An arginine sits beside a tyrosine on a loop of the GON domain-containing protein from Methanoplanus, presenting a positive charge right next to an aromatic ring. That protein, possibly just one domain of it, is our target, and the binder is a 94-residue miniprotein. All structures and effects on binding here come from computation, not experiment.

Target: MKDSEFTSYCGLYCPDCIHFRNNHSPVAYQLKKELGRADFFKYSSVRSHPVPEYEDFDKFIAVLDRLIAHQCRYGCRKVGSCIYSGGEPCPVVRCCQEKGYSGCWECENFRDCDKFDVIRKFCGESNVKNLELIKIYGPEKWVEKRHPFYRWD

Starting binder: MDYSNLSVKEAAEYLDDNGVSPAAFMNNLGQDLLAEGLKATAENFKKLSEKDLEIAKYFVDEGLVSEDDFDFSSEYAGLAAKAAKKLIEYLKNL

Structure prediction before any mutation:
Amino acid sequence: MKDSEFTSYCGLYCPDCIHFRNNHSPVAYQLKKELGRADFFKYSSVRSHPVPEYEDFDKFIAVLDRLIAHQCRYGCRKVGSCIYSGGEPCPVVRCCQEKGYSGCWECENFRDCDKFDVIRKFCGESNVKNLELIKIYGPEKWVEKRHPFYRWD
Amino acid sequence: MDYSNLSVKEAAEYLDDNGVSPAAFMNNLGQDLLAEGLKATAENFKKLSEKDLEIAKYFVDEGLVSEDDFDFSSEYAGLAAKAAKKLIEYLKNL
């Protein structure tokens, strides 16, 4: 596995992404199957009293269905879109591709780019700090020094 | 995960045993297409693995997956999910 293939345009490392690691899809599917085997879909609809949490069962299943279906196999560099981009090509990926950049570290303005707003809520300033590291060490050698993917790490 | 030498039904069971739902399988095919830089069209769907298309067709014919599995009301549906939905439509018309 070449680290450069999984170094995103925006300065995040795909193997750290929850969707790329995806240990939750198979477990969520098995849980949904067990709930179906127990006829829990019907049971929950009639037992919201005395168990008020069952009122949200449809929303819970909708969340499970999203976890079940979503798995990132190739990373953002190859696919150019993920759940964070809302069904559109990622604006960061599109920008780099239009400019012929291998990543945002080639842009003179990456430190103040508003296109990172799509990821800021989960990565904070980590991607910008990582872009500095990629400039210094290159996309094959920066990984050992990377900042956390998620700001709460 | 290697199901290339299994029958279609055996491959479906193998996928299920490993926690790969029909919806996840279709999403993976959407990603395979996009990773090759291909638009989700009938011409390009034919470029997917023959074995994978047989399994996908089986899932659609048996009602184990449908476009409704990709009718996400949220902005979180990706391009792969949109491609998977189009692939399901294509397979229904074969």

At the start, the binder's second helix lies against that pair, Arg73 and Tyr74. Its first helix reaches the target's Tyr29 and Lys33, while a long loop and the fifth helix run from the target's Arg66 to Pro89. Each design changes the best design so far, and substitutions carry forward only if predicted binding improves.

First come Asp16Ser and Ala35Arg, which probably bind far more loosely than the start. Binder Asp16 had a salt bridge to the target's Lys33 and a hydrogen bond to Tyr29, while Ala35 rested against the target's Tyr74. Serine gives up the charge and arginine may crowd the ring, but no reliable bound structure emerges to show which matters.

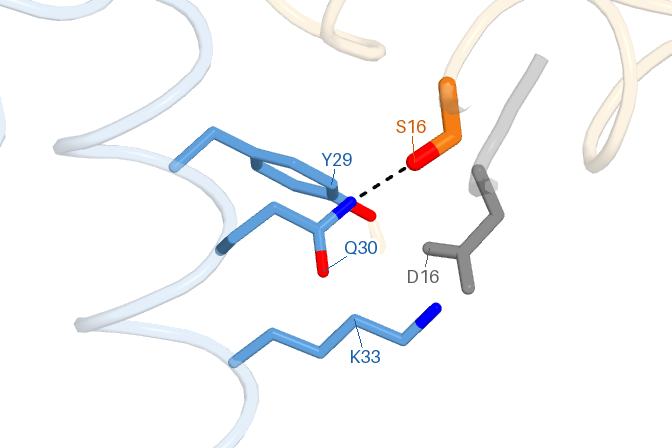
Asp16Ser near the target's Tyr29, Gln30 and Lys33, with the old side chain gray, the new one orange and target residues blue. Only one of the repeated predictions is pictured each time, with dashes for its possible hydrogen bonds; the description keeps to bonds found in a majority of the models.

Introduce Ala80Pro and Ala81Val, and predicted binding improves, so both stay. Neither fifth-helix alanine had a steady contact. Proline now grazes the target's Val79 and Ser81, valine finds no partner, and a backbone hydrogen bond to the target's Gly87 disappears. The contacts don't explain the gain, though proline may stiffen the start of the helix.

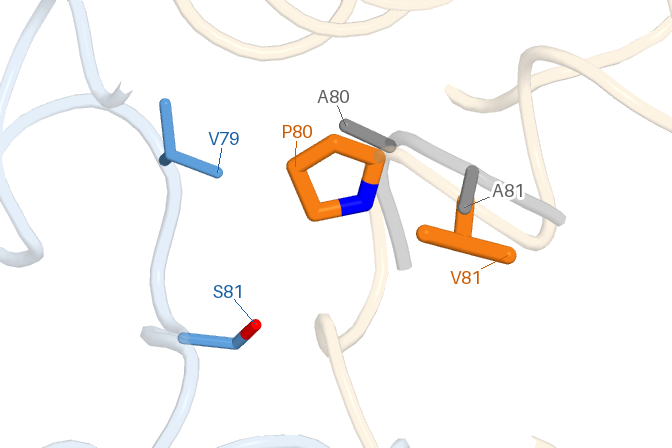
Ala80Pro and Ala81Val with the target's Val79 and Ser81.

The computed call for Asn28Gln with Val81Ala is essentially no change. Asn28, on the second helix, lay against the target's Arg73, and the longer glutamine only brushes it and Gln71. Binder Asn27 also loses a hydrogen bond to the target's Ala69. Position 81 has no steady contact either way, hinting that proline mattered more in the previous pair.

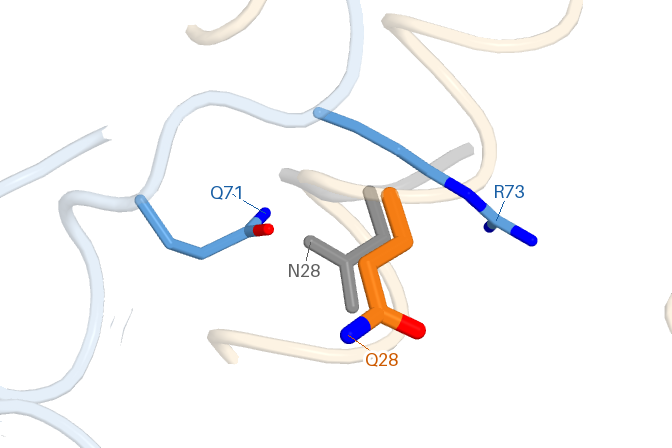
Asn28Gln beside the target's Gln71 and Arg73.

Pro80Leu alone is probably indistinguishable from the best design so far. Leucine trades proline's light touch on the target's Val79 and Ser81 for contact with Cys82. This spot appears to accept either nonpolar shape, and proline stays.

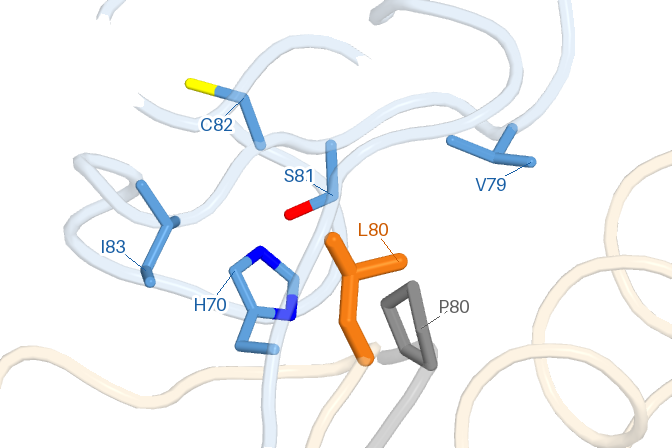
Pro80Leu among the target's His70, Val79, Ser81, Cys82 and Ile83.

With Lys9Glu and Asp68Ser, the model predicts tighter binding, and both are kept. Position 9, on the first helix, makes no steady contact before or after. In the long loop, Ser68 gains a hydrogen bond from its backbone to the target's Arg66, as does binder Asp71, and binder Phe70 settles against His70. The loop may simply sit better, although neither substitution is tested alone.

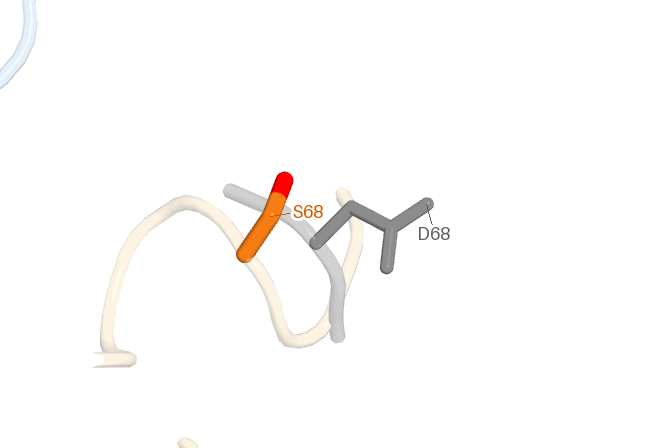
Asp68Ser, with no target residue close enough to draw.

For Gln31Ile with Asp71Gln, the prediction is a large loss. Gln31, on the second helix, hydrogen-bonded to the backbone of the target's Gln71 and Arg73. Isoleucine still meets Tyr74, but its hydrocarbon side chain cannot make those bonds. The new loop glutamine also loses the backbone link to the target's Arg66, so either substitution could be costly.

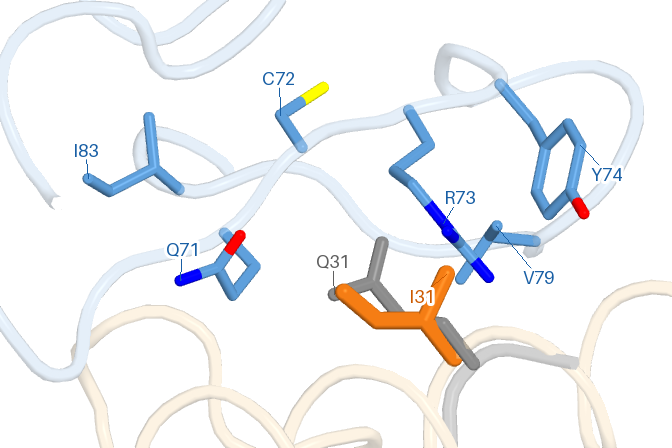
Gln31Ile by the target's Gln71, Arg73 and Tyr74.

Ala23Ser and Ser74Asp probably tighten binding, and they join the best design so far. Ser23, on the second helix, touches the target's Ala69 as alanine did, while Asp74 in the loop newly skims Gly86. The clearer changes are indirect: binder Tyr76 pairs its backbone with the target's Ser85 and Gly86, and binder Lys86 forms a salt bridge with Glu88. Those may account for the gain.

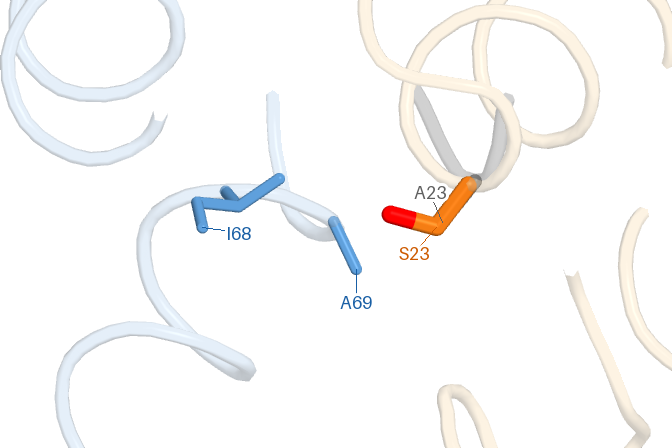
Ala23Ser beside the target's Ile68 and Ala69.

Bring in Gln31His and Phe70Lys, and predicted binding falls sharply. Histidine keeps the hydrogen bond to the target's Gln71 backbone but misses the one to Arg73. In the loop, Phe70 had covered the target's Ala69 and His70, whereas lysine leaves them and puts a positive charge near Arg66. Both lost bonding and repulsion could contribute.

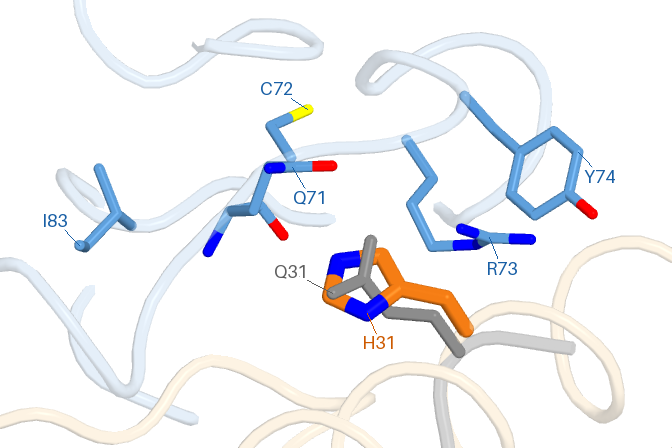
Gln31His by the target's Gln71, Arg73 and Tyr74.

The call for Ala35Ile with Glu75Leu is a large predicted loss. Isoleucine meets the same target residues as alanine, Tyr74 and Lys78, and leucine at loop position 75 keeps only a faint contact with Gly86. Farther off, binder Ser68 and Asp69 lose their hydrogen bonds to the target's Arg66. Extra bulk may unsettle the fit, but the local contacts say little.

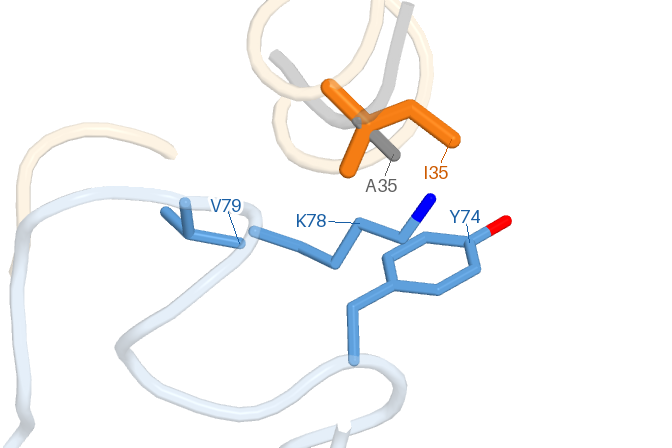
Ala35Ile near the target's Tyr74, Lys78 and Val79.

Ala24Glu and Leu79Phe together probably bind far more weakly. Position 24, on the second helix, is only lightly engaged with either side chain. Leu79, on the fifth, nestled among the target's Gly80, Ser81, Glu88 and Pro89, with its backbone hydrogen-bonded to Ser81. Phenylalanine loses that bond and only skims the area, suggesting that a rigid ring fits poorly here.

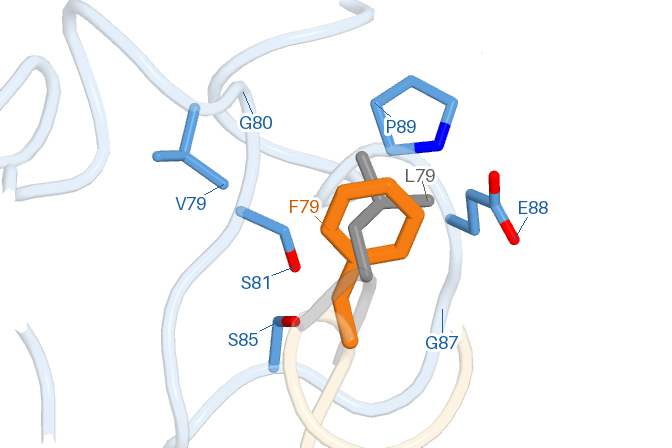
Leu79Phe among the target's Gly80, Ser81, Glu88 and Pro89.

Make Asp71Val and Gly78Arg, and the result is a steep predicted decline. These loop positions both bonded through their backbones, Asp71 to the target's Arg66 and Gly78 to Ile83. Neither replacement holds a steady contact, and the whole binder shifts. Glycine may allow a bend or close approach that arginine cannot, though valine could share the blame.

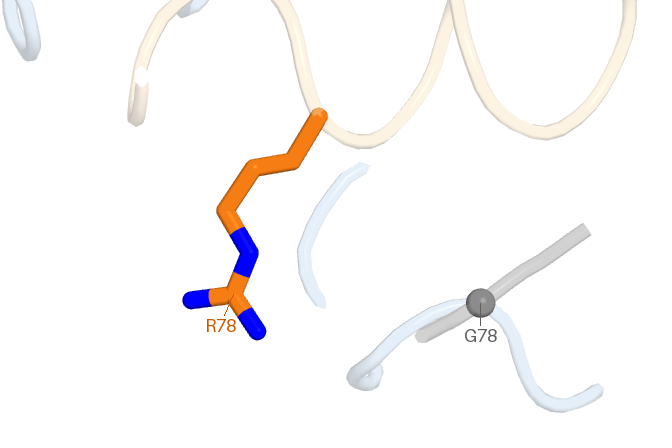
Gly78Arg, with the old binder laid onto the new pose and no target residue close enough to draw.

Phe70Trp comes out about level in predicted binding, so phenylalanine stays. The larger ring keeps contact with the target's His70 but gives up Ala69, which binder Asp69 now touches instead. Either aromatic side chain seems able to serve here.

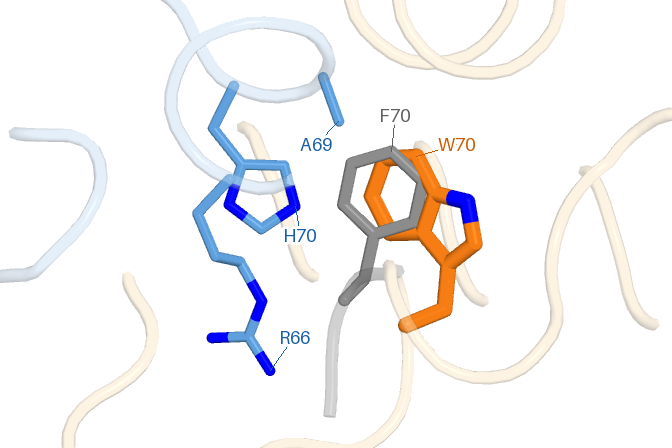
Phe70Trp beside the target's Arg66, Ala69 and His70.

Asn27His with Asp32Ser, both on the second helix, probably loosens binding a great deal. Asn27 hydrogen-bonded to the backbone of the target's Ala69 and Gln71, and histidine retains only the Ala69 bond. Asp32 had a salt bridge to Arg73 and a hydrogen bond to Tyr74, and short, neutral serine makes neither. The cost plausibly comes from this thinner polar network.

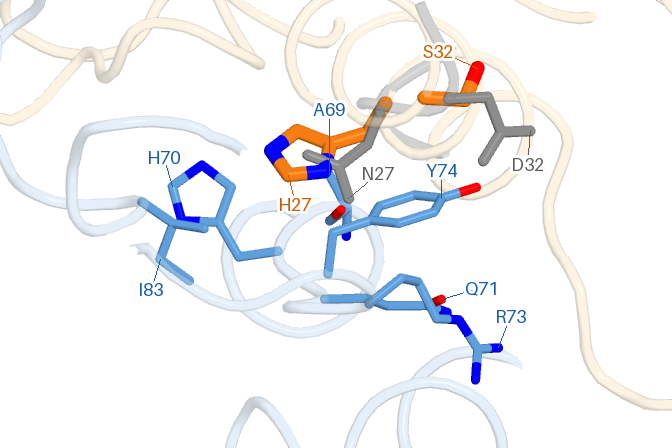
Asn27His and Asp32Ser by the target's Ala69, Gln71, Arg73 and Tyr74.

Introduce Ser21Met and Gln31Tyr, and expected binding drops steeply. Ser21, just before the second helix, sat against the target's Tyr29, and Gln31 bonded to the backbone around Arg73. Both replacements are bulkier and may not fit, but the model cannot place this binder with confidence, so the new contacts are unknown.

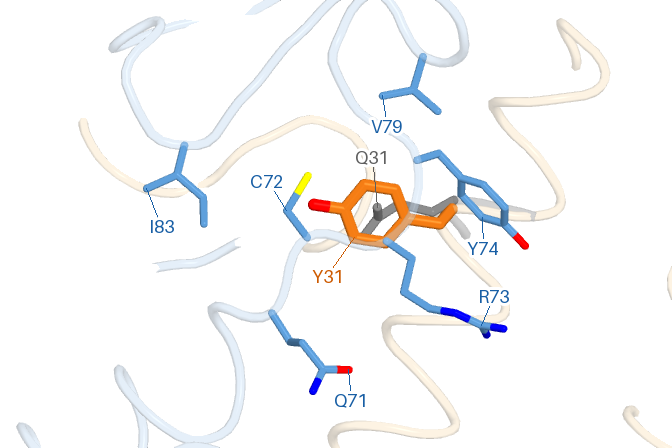
Gln31Tyr near the target's Gln71, Arg73 and Tyr74.

The computed call for Phe72Leu is a gain, and it carries forward. Phenylalanine at this loop position touched the target's His70 and Tyr84, while leucine keeps only Tyr84. Backbone pairing with the target's Gly86 passes from binder Tyr76 to Glu75. The smaller side chain may let the loop settle more comfortably, and since it is the only substitution, the credit is its own.

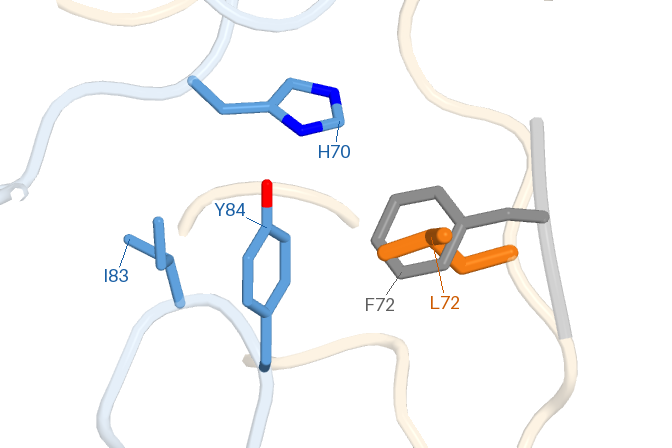
Phe72Leu among the target's His70, Ile83 and Tyr84.

Ser21Ala with Leu34Glu probably binds much more loosely. Alanine still touches the target's Tyr29, and glutamate, on the second helix, still touches Val79. The partners are unchanged but the chemistry differs: a charge now lies against a nonpolar side chain that leucine matched well. That is a likely cost, though losing serine's hydroxyl may matter too.

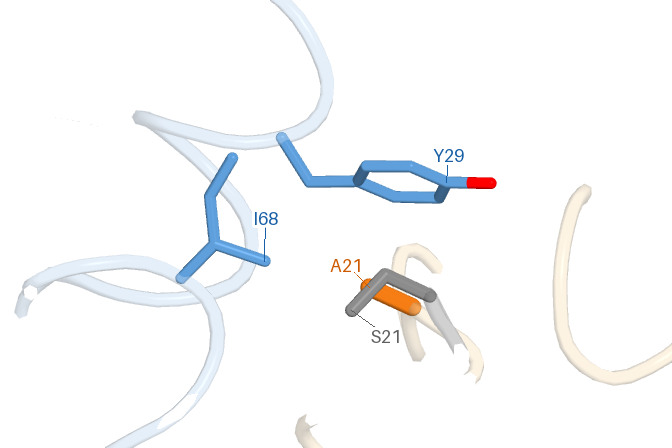
Ser21Ala beside the target's Tyr29 and Ile68.

With Phe70Glu and Pro80Ile, predicted binding falls heavily and the binder shifts position. Glutamate abandons the target's Ala69 and His70 and lands near the like-charged Asp65. Isoleucine keeps proline's contact with Val79 but not the one it had developed with Ile83. Leucine was tolerated at position 80 earlier, so glutamate is the likelier cause.

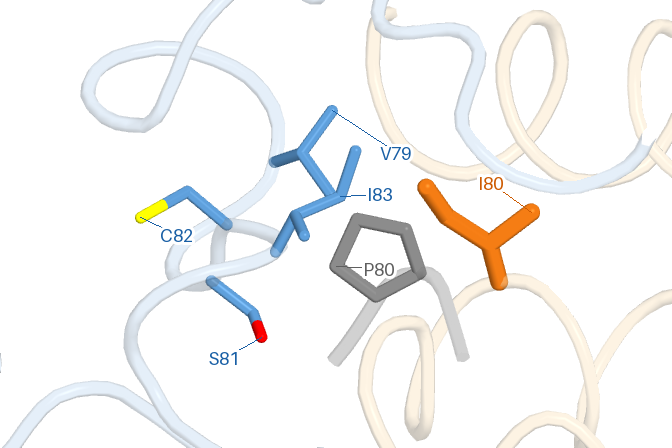
Pro80Ile near the target's Val79, Ser81, Cys82 and Ile83.

The call for Pro22Leu with Asp32Glu is a large predicted loss, with no dependable bound structure. Pro22, opening the second helix, lightly touched the target's Tyr29, while Asp32 engaged Arg73 and Tyr74. Glutamate keeps the charge but adds length, which may misplace it, and removing proline may loosen the helix's first turn. The two effects can't be separated.

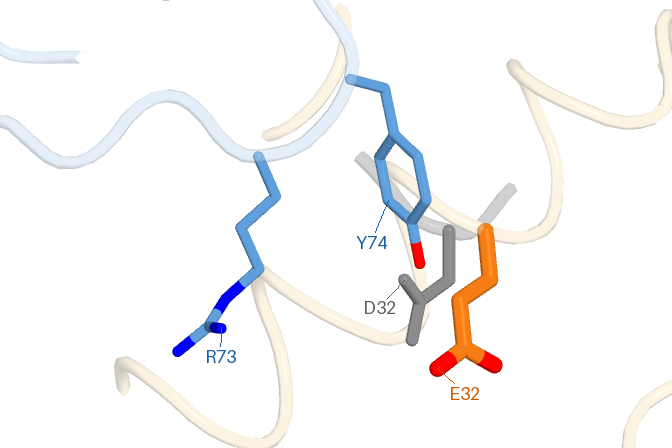
Asp32Glu beside the target's Arg73 and Tyr74.

The best design overall is the one that added Phe72Leu, and it also carries Lys9Glu, Ala23Ser, Asp68Ser, Ser74Asp, Ala80Pro and Ala81Val. It is predicted to bind far better than the start, with a confidently modelled interface.

Final binder: MDYSNLSVEEAAEYLDDNGVSPSAFMNNLGQDLLAEGLKATAENFKKLSEKDLEIAKYFVDEGLVSESDFDLSDEYAGLPVKAAKKLIEYLKNL

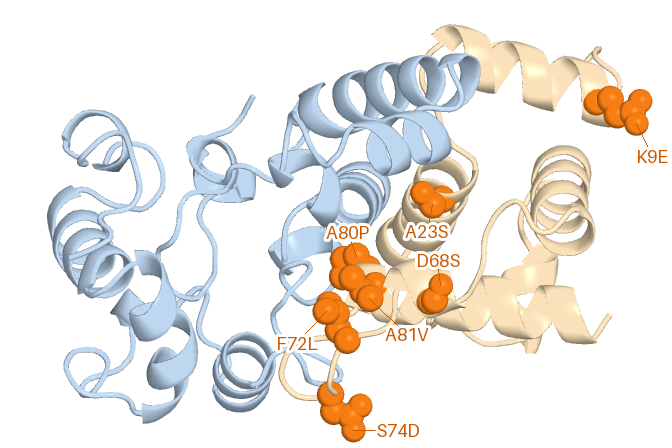
The final complex, with the target pale blue, the binder pale orange and side chains that differ from the start as orange spheres.

So what does this target want? On the second helix, the predictions favor amides at binder positions 27 and 31 to hydrogen-bond with the target's backbone, and aspartate at 32 for Arg73 and Tyr74. They favor leucine at 34 against Val79 and a small residue at 35 against Tyr74. Toward the edges, the best design uses Asp16 for the target's Tyr29 and Lys33, and Lys82 and Lys86 for Glu88.

In the long loop and fifth helix, the predictions favor an aromatic ring at 70 against the target's His70, leucine at 72 against Tyr84, glycine at 78, leucine at 79, and proline or leucine at 80. Ser68 and Asp71 accompany backbone bonds to the target's Arg66. Avoid charge at 34 or 70, extra bulk at 35, 78 or 79, and replacing Gln31 or Asp32. Those cautions all come from paired substitutions, so each is an inference about its position.